Tuning a minibinder against a GntR family regulator

The starting design was an 88-residue minibinder of three helices, with its first helix laid across a GntR family transcriptional regulator from Gammaproteobacteria.

Target sequence: MDIHLNQNDGVPVYLQIINQVKHLVSSKRLVTDQELPAIRVLAEQILVNPNTVARAYRELEIAGWLYKKRGAGTFVSGKASPLSDSERNRIIDEKIKGLLAEARQMDISITSLINRLKELSLKK

Starting binder: GEIEDIVLDEIYDAIMDIEEEIQEYVAYYLYNNGPMSKKEKEKAKKRFLKRFEKEADEIAAEYGFELSDEEKQEFRNFVINIEDEYFQ

Computed backbone of the complex, before any changes:
Amino acid sequence: MDIHLNQNDGVPVYLQIINQVKHLVSSKRLVTDQELPAIRVLAEQILVNPNTVARAYRELEIAGWLYKKRGAGTFVSGKASPLSDSERNRIIDEKIKGLLAEARQMDISITSLINRLKELSLKK
Amino acid sequence: GEIEDIVLDEIYDAIMDIEEEIQEYVAYYLYNNGPMSKKEKEKAKKRFLKRFEKEADEIAAEYGFELSDEEKQEFRNFVINIEDEYFQ
């Protein structure tokens, strides 16, 4: 499983793990019922504390991306659907709040910010 | 080995279960009783840690596996750090 951590981007490591597993599942590089590495195995491969991997796996399980099979390990869920609407909105809202705060500090109007979003969305 | 990886993963899962129970316990206590006293916090921490240690031993025993002293201390520290976060 190819996880690539960026120590310099300010994103907590456990969140990077979560996001990259979601990407692998969404892109079908991890398929339904595929087994993920054991917690310590992944931790050794990507040089992180096993506690961080444990938290990431648990959060992915709660969000419905993974399931555990007792005596066998952790697997990709057949209902590895996107987050619930409320959880998805919560994540996006926090990012938007941060963006609005920075835009306000840089004296960027909400109208200008909206125009920038539209432009970037059209570039893919 | 593969059996060791399975046992350790199940113990990590048990730690995550304990964290969820601690979070729920503290929230319901605060809602129903107000802030916990220092004595009540220490008593609850001790109960959760003891319960985890019993569960970890039971998981290992189920697979015929014996945790190293280092592994036991690592898991104990993980639970203690969780407790310190939630019982502040």

Along that helix, the binder's Tyr12 rested on the target's Ile39, Pro50 and Ala54, and its Asp9 hydrogen-bonded to the Ile39 backbone. Around them, acidic binder residues paired with the target's Arg40, Arg55, Arg58 and Arg70. All structures here were computed, and each change in binding reflects a prediction about the variant's interface rather than a measurement. Every swap was made in the binder, on the best version so far, which I'll call the working design.

The first trial made Q23I and A27V, at two first-helix positions with no stable hold on the target. In the prediction, the variant seemed to bind far less strongly than the starting design. Neither new residue formed a lasting contact, so the contacts did not explain this. Perhaps two beta-branched side chains suited the helix poorly.

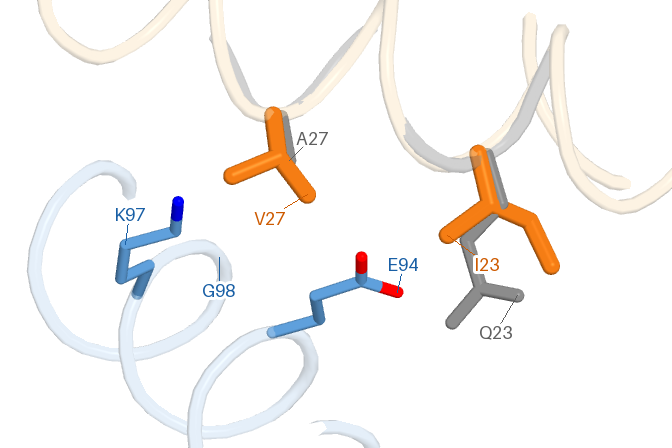
Q23I and A27V near the target's Glu94, Lys97 and Gly98, with old side chains gray, new ones orange and target residues blue. Here and below, any dashes link polar atoms that lie close in one sampled model; the text counts only contacts that most of the models share.

Next came D13S and E20D. Both original residues formed salt bridges with the target's Arg58, and Asp13 also made a backbone hydrogen bond with it, touched Lys68 and sat near the like-charged Glu61. For this pair, predicted binding was lower. Asp20 kept its bridge, but Ser13 retained only the Lys68 contact, so the loosened hold on Arg58 was the likelier cause.

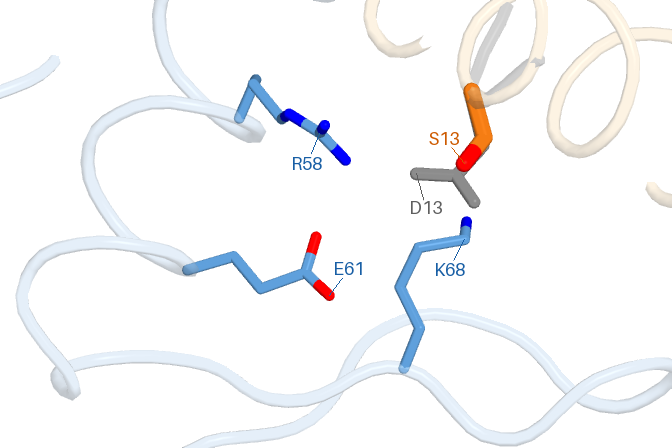
D13S with the target's Arg58, Glu61 and Lys68.

Y12K, Y63M and F78G replaced three aromatics: Tyr12 on its nonpolar patch, Tyr63 against the target's Gly71, and Phe78 against its Asn51. The variant was predicted to lose much of its affinity, and could not be placed reliably on the target. Removing three rings probably cost too much packing, though their shares could not be separated.

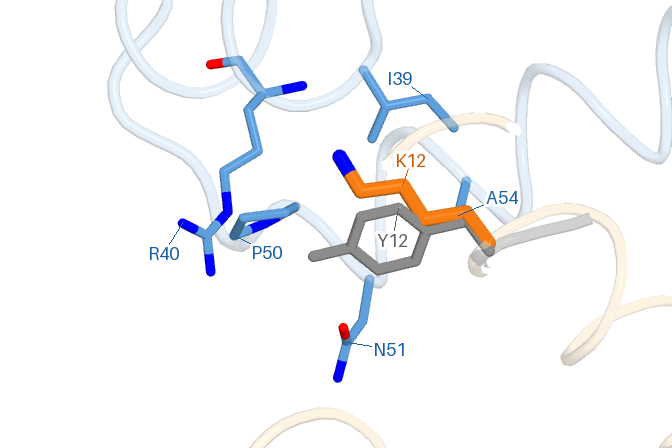
Y12K with the target's Ile39, Arg40, Pro50, Asn51 and Ala54.

The following trial combined D5W, Y12Q and D13W. Asp5 had leaned on the target's Ala38, Tyr12 had covered Ile39, Pro50 and Ala54, and Asp13 had held Arg58. In silico, these swaps lowered affinity sharply, and no dependable binding arrangement emerged. Plausibly, glutamine covered the patch poorly, while the bulky tryptophans took away two charges that suited this basic surface.

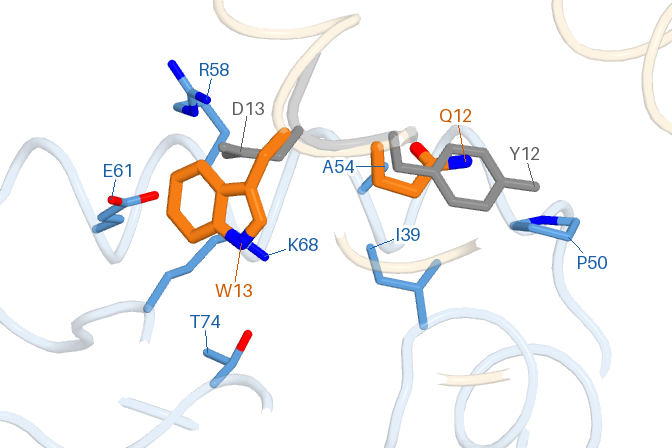
Y12Q and D13W with target residues including Ile39, Pro50, Ala54 and Arg58.

Then came D5Q, E10R and E62D. Asp5 touched the target's Ala38, both glutamates paired with its Arg70, and Glu10 also hydrogen-bonded to the Gly71 backbone. Edited this way, the binder was expected to bind far less strongly. Its position became uncertain, and placing an arginine beside the target's Arg70 may have contributed through repulsion.

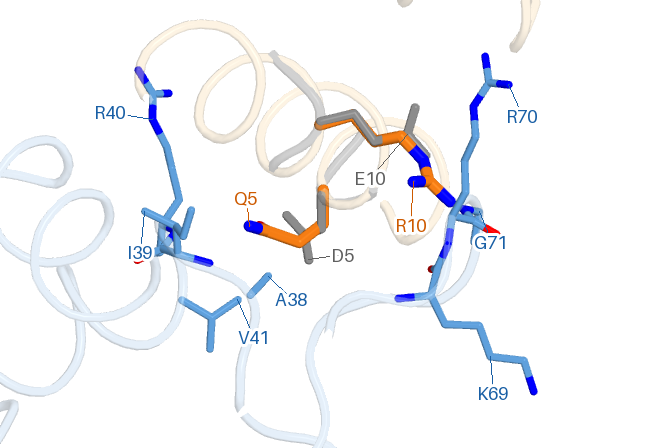
D5Q and E10R with target residues including Ala38, Arg70 and Gly71.

E2R, N33K and Y86H changed two first-helix residues and one in the third helix, none in regular contact with the target. This variant seemed, in the model, to bind more strongly, and it became the working design with all three swaps. Arg2 formed a salt bridge with the target's Glu35 and a hydrogen bond to the Ala72 backbone, while Glu10 gave up its bridge to Arg70. Lys33 and His86 made no lasting contact, so Arg2 was the probable contributor, although it was never tested alone.

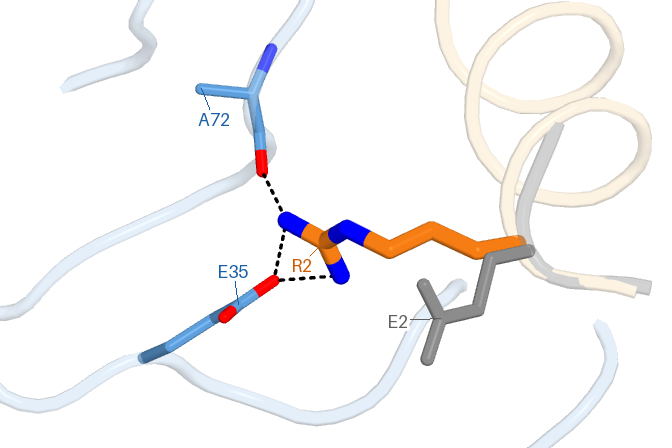
E2R with the target's Glu35 and Ala72.

L8H and Y12W altered the leucine lying against the target's Arg40 and the tyrosine on the nonpolar patch. For these swaps, computed binding was lower. Yet His8 still touched Arg40, Trp12 kept the patch and added Asn51, and the binder's Phe78 reached Asn49. Extra contacts need not mean a better fit: the larger ring may have been crowded, or histidine a poorer neighbour for arginine.

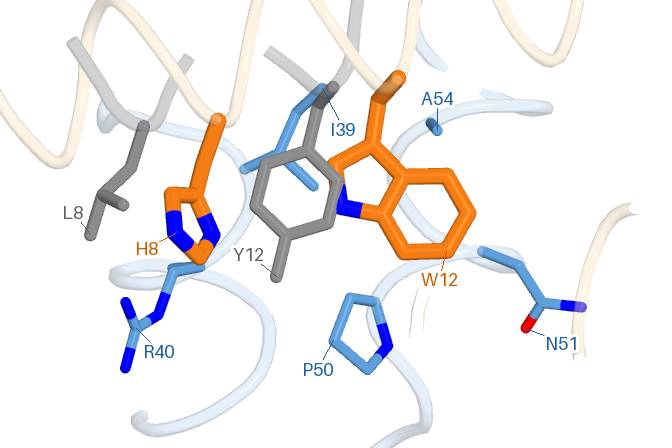
L8H and Y12W with the target's Ile39, Arg40, Pro50, Asn51 and Ala54.

With E10K and D17Q, the residues replaced were the glutamate bonded to the target's Gly71 backbone and an aspartate paired with its Arg58. The variant was predicted to lose a great deal of affinity, and its placement was unreliable. Reversing one negative charge and removing another probably worked against an arginine-rich face.

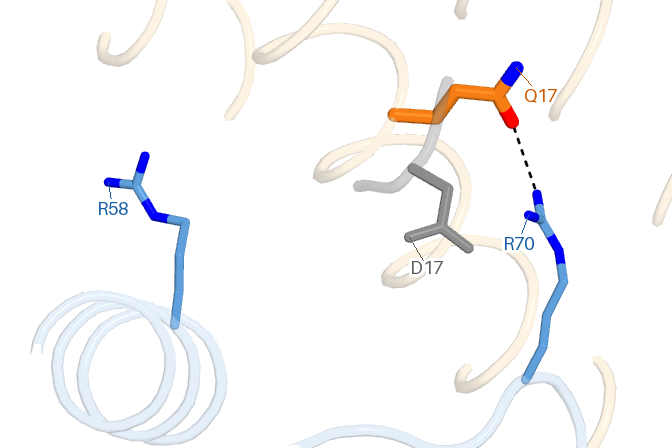
D17Q with the target's Arg58 and Arg70.

Another trial made D9E, E10N and I82L. Asp9 touched the target's Ala38 and bonded to the Ile39 backbone, Glu10 bonded to the Gly71 backbone, and Ile82 only grazed Arg55. In silico, affinity fell steeply, with no convincing docked structure. These swaps were chemically modest, but hydrogen bonds to a backbone depend on exact reach, which lengthening one side chain and shortening its neighbour could have spoiled.

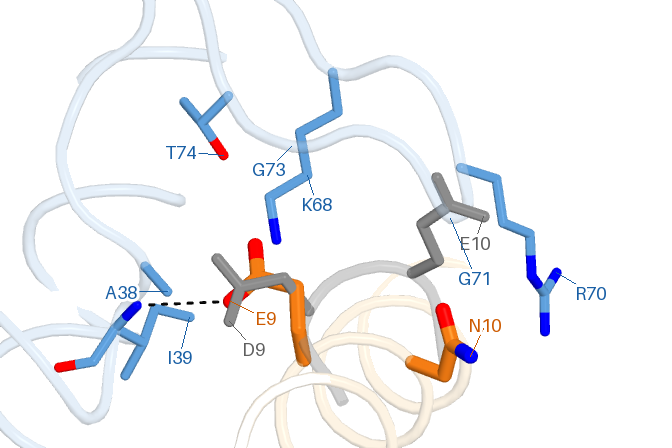
D9E and E10N with target residues including Ala38, Ile39, Arg70 and Gly71.

D13Y and F78V followed. In the working design, Asp13 bridged to both Arg58 and Lys68 of the target, and Phe78 rested on Asn51. With these swaps, the binder was expected to bind much less strongly. Tyr13 packed against Ile39, Tyr57 and Lys68 but made no salt bridges, and Val78 scarcely reached Asn51. The binder's Glu10 and Glu19 also lost their bonds to Gly71 and Arg55. The new packing apparently could not replace what was lost.

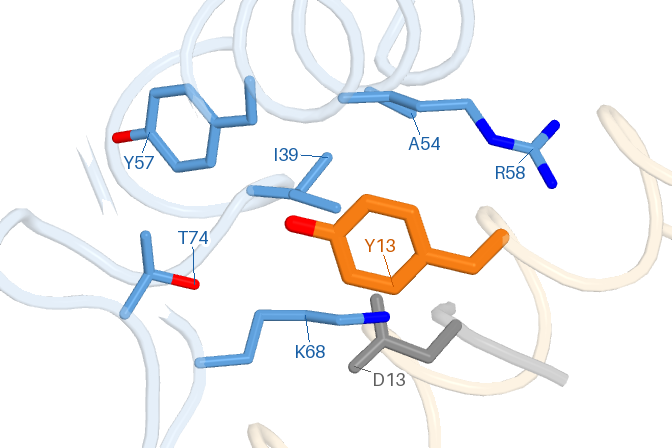
D13Y with target residues including Ile39, Tyr57, Arg58 and Lys68.

G1S and L8V changed the terminal glycine, which brushed the target's Arg40, and the leucine packed against that same arginine. The modelled variant seemed to bind more strongly than the working design, and both swaps were carried forward. Ser1 had no lasting contact, while Val8 stayed on Arg40. The binder's Tyr12 now touched and hydrogen-bonded to Asn51, and its Phe78 reached Arg55. The smaller valine may have let the binder settle closer, though its effect was not isolated.

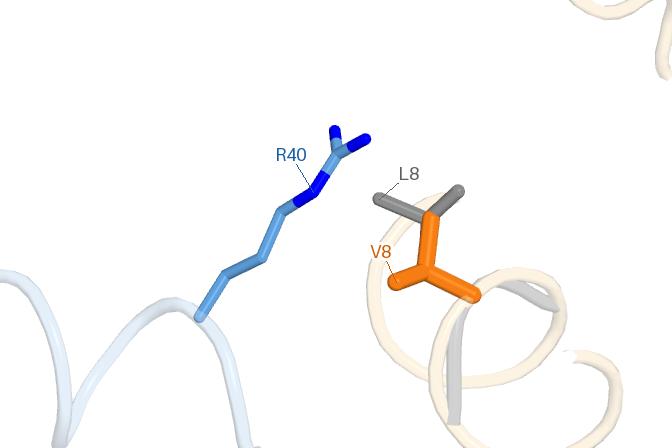
L8V with the target's Arg40.

Next were E4P and D5Y, where Glu4 now paired with the target's Arg40 and Asp5 lay against Ala38. For this variant, predicted binding was far lower, and its location on the target was unclear. Two negative charges were gone, and proline may also have disturbed the start of the helix.

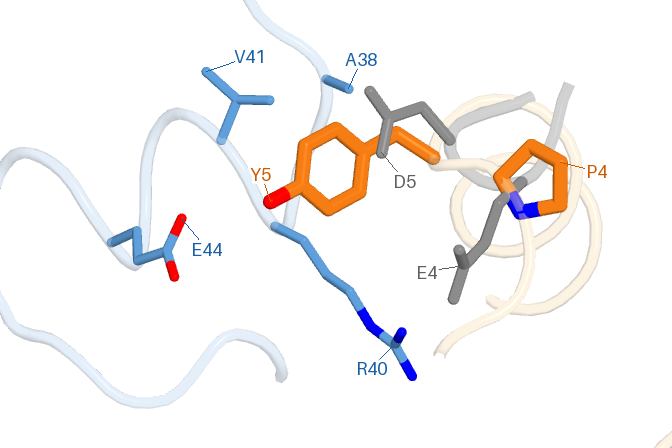
E4P and D5Y with the target's Ala38, Arg40, Val41 and Glu44.

V26I and A56M involved residues in the first and second helices that had no persistent target contact. The variant was predicted to keep about the same affinity, and the working design was left as it was. Both new side chains also stayed off the interface, which probably explained the tolerance.

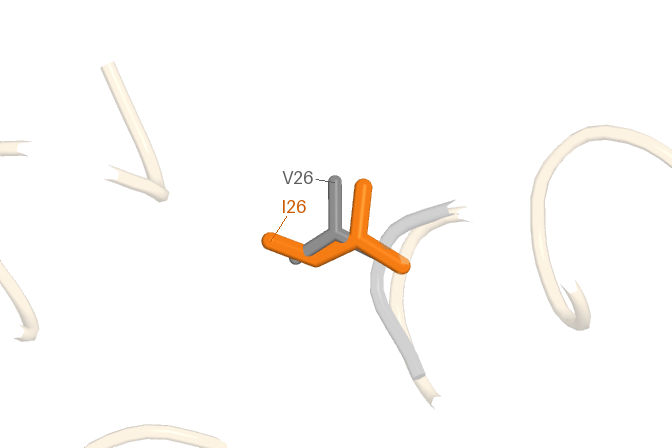
V26I, with no target residue close enough to be drawn.

Y12F and E19K removed the tyrosine's hydroxyl, at the position bonded to the target's Asn51, and reversed the charge paired with its Arg55. In silico, they lowered affinity greatly. Phe12 kept the packing but lacked the hydrogen bond, Lys19 put a positive charge beside Arg55, and Phe78 lost touch with that arginine. Repulsion and the missing bond could both have mattered.

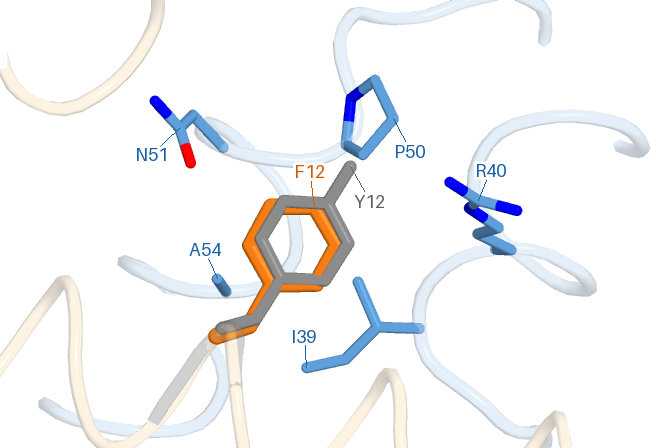
Y12F with the target's Ile39, Arg40, Pro50, Asn51 and Ala54.

In the trial of I6T and E71I, the binder's Ile6 had rested on the target's Gly71, and the binder's Glu71 had packed and paired with Arg40. So edited, the binder was expected to bind less strongly. Thr6 preserved its contact, whereas Ile71 hardly met Arg40, pointing to the lost salt bridge as a likely cause.

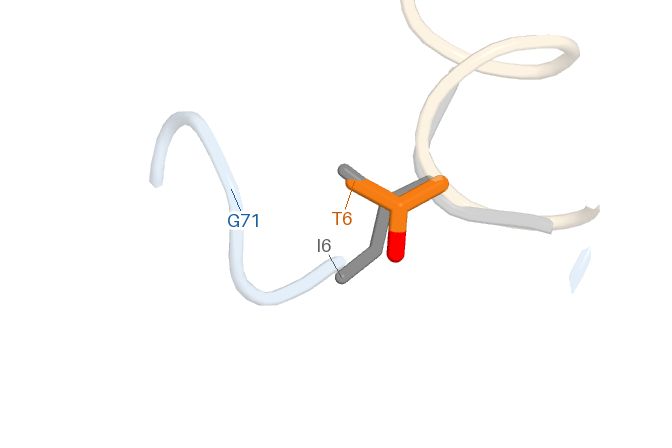
I6T with the target's Gly71.

E71I was also tried with F78V, replacing the third helix's partner for the target's Arg40 and its ring against Asn51 and Arg55. By prediction, this variant seemed to bind far less strongly than the working design. Ile71 had no stable contact, Val78 only skimmed Asn51, and Tyr12 lost its hydrogen bond. A new bridge from the binder's Asp5 to Arg40 apparently did not compensate. The drop exceeded that with I6T and E71I, suggesting that Phe78 mattered.

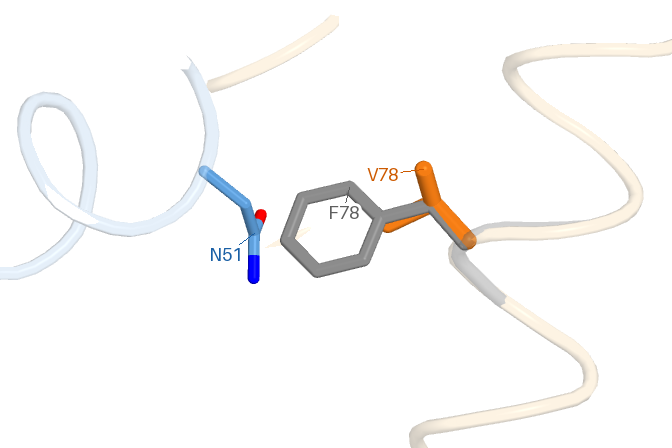
F78V with the target's Asn51.

The best design overall carried G1S, E2R, L8V, N33K and Y86H. It was predicted to bind better than the start, with a confidently modelled interface.

Final binder: SRIEDIVVDEIYDAIMDIEEEIQEYVAYYLYNKGPMSKKEKEKAKKRFLKRFEKEADEIAAEYGFELSDEEKQEFRNFVINIEDEHFQ

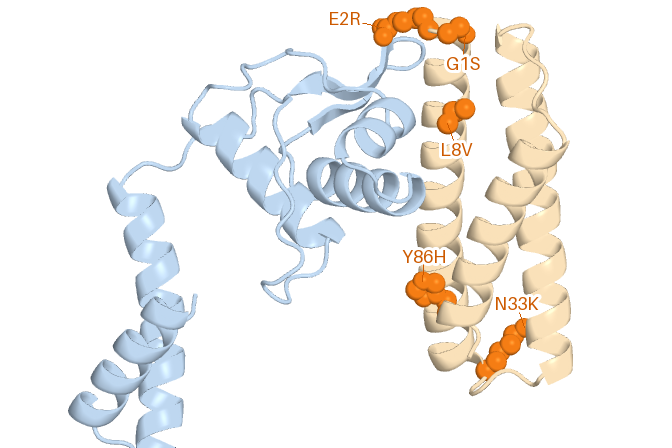
The final complex, with the target pale blue, the binder pale orange and side chains that differ from the start as orange spheres.

So what did this target want? Since the swaps came in groups, single-position advice remains an inference. The predictions favored a largely acidic binding face: Glu4 and Glu71 for the target's Arg40, Asp13, Asp17 and Glu20 for its Arg58, and Glu19 for its Arg55. They favored keeping Asp9 and Glu10, which reached the target's backbone at Ile39 and Gly71. A positive charge suited binder position 2, where arginine could meet the target's Glu35.

For packing, they favored tyrosine at binder position 12, covering Ile39, Pro50 and Ala54 while bonding to Asn51, along with a compact nonpolar residue at 8 and phenylalanine at 78. The changes they argued against were positive charges at 10 or 19, giving up the aspartate at 13, bulky aromatics at 5, a small side chain at 78, and the combination of Q23I and A27V, even though that pair had no steady contact with the target.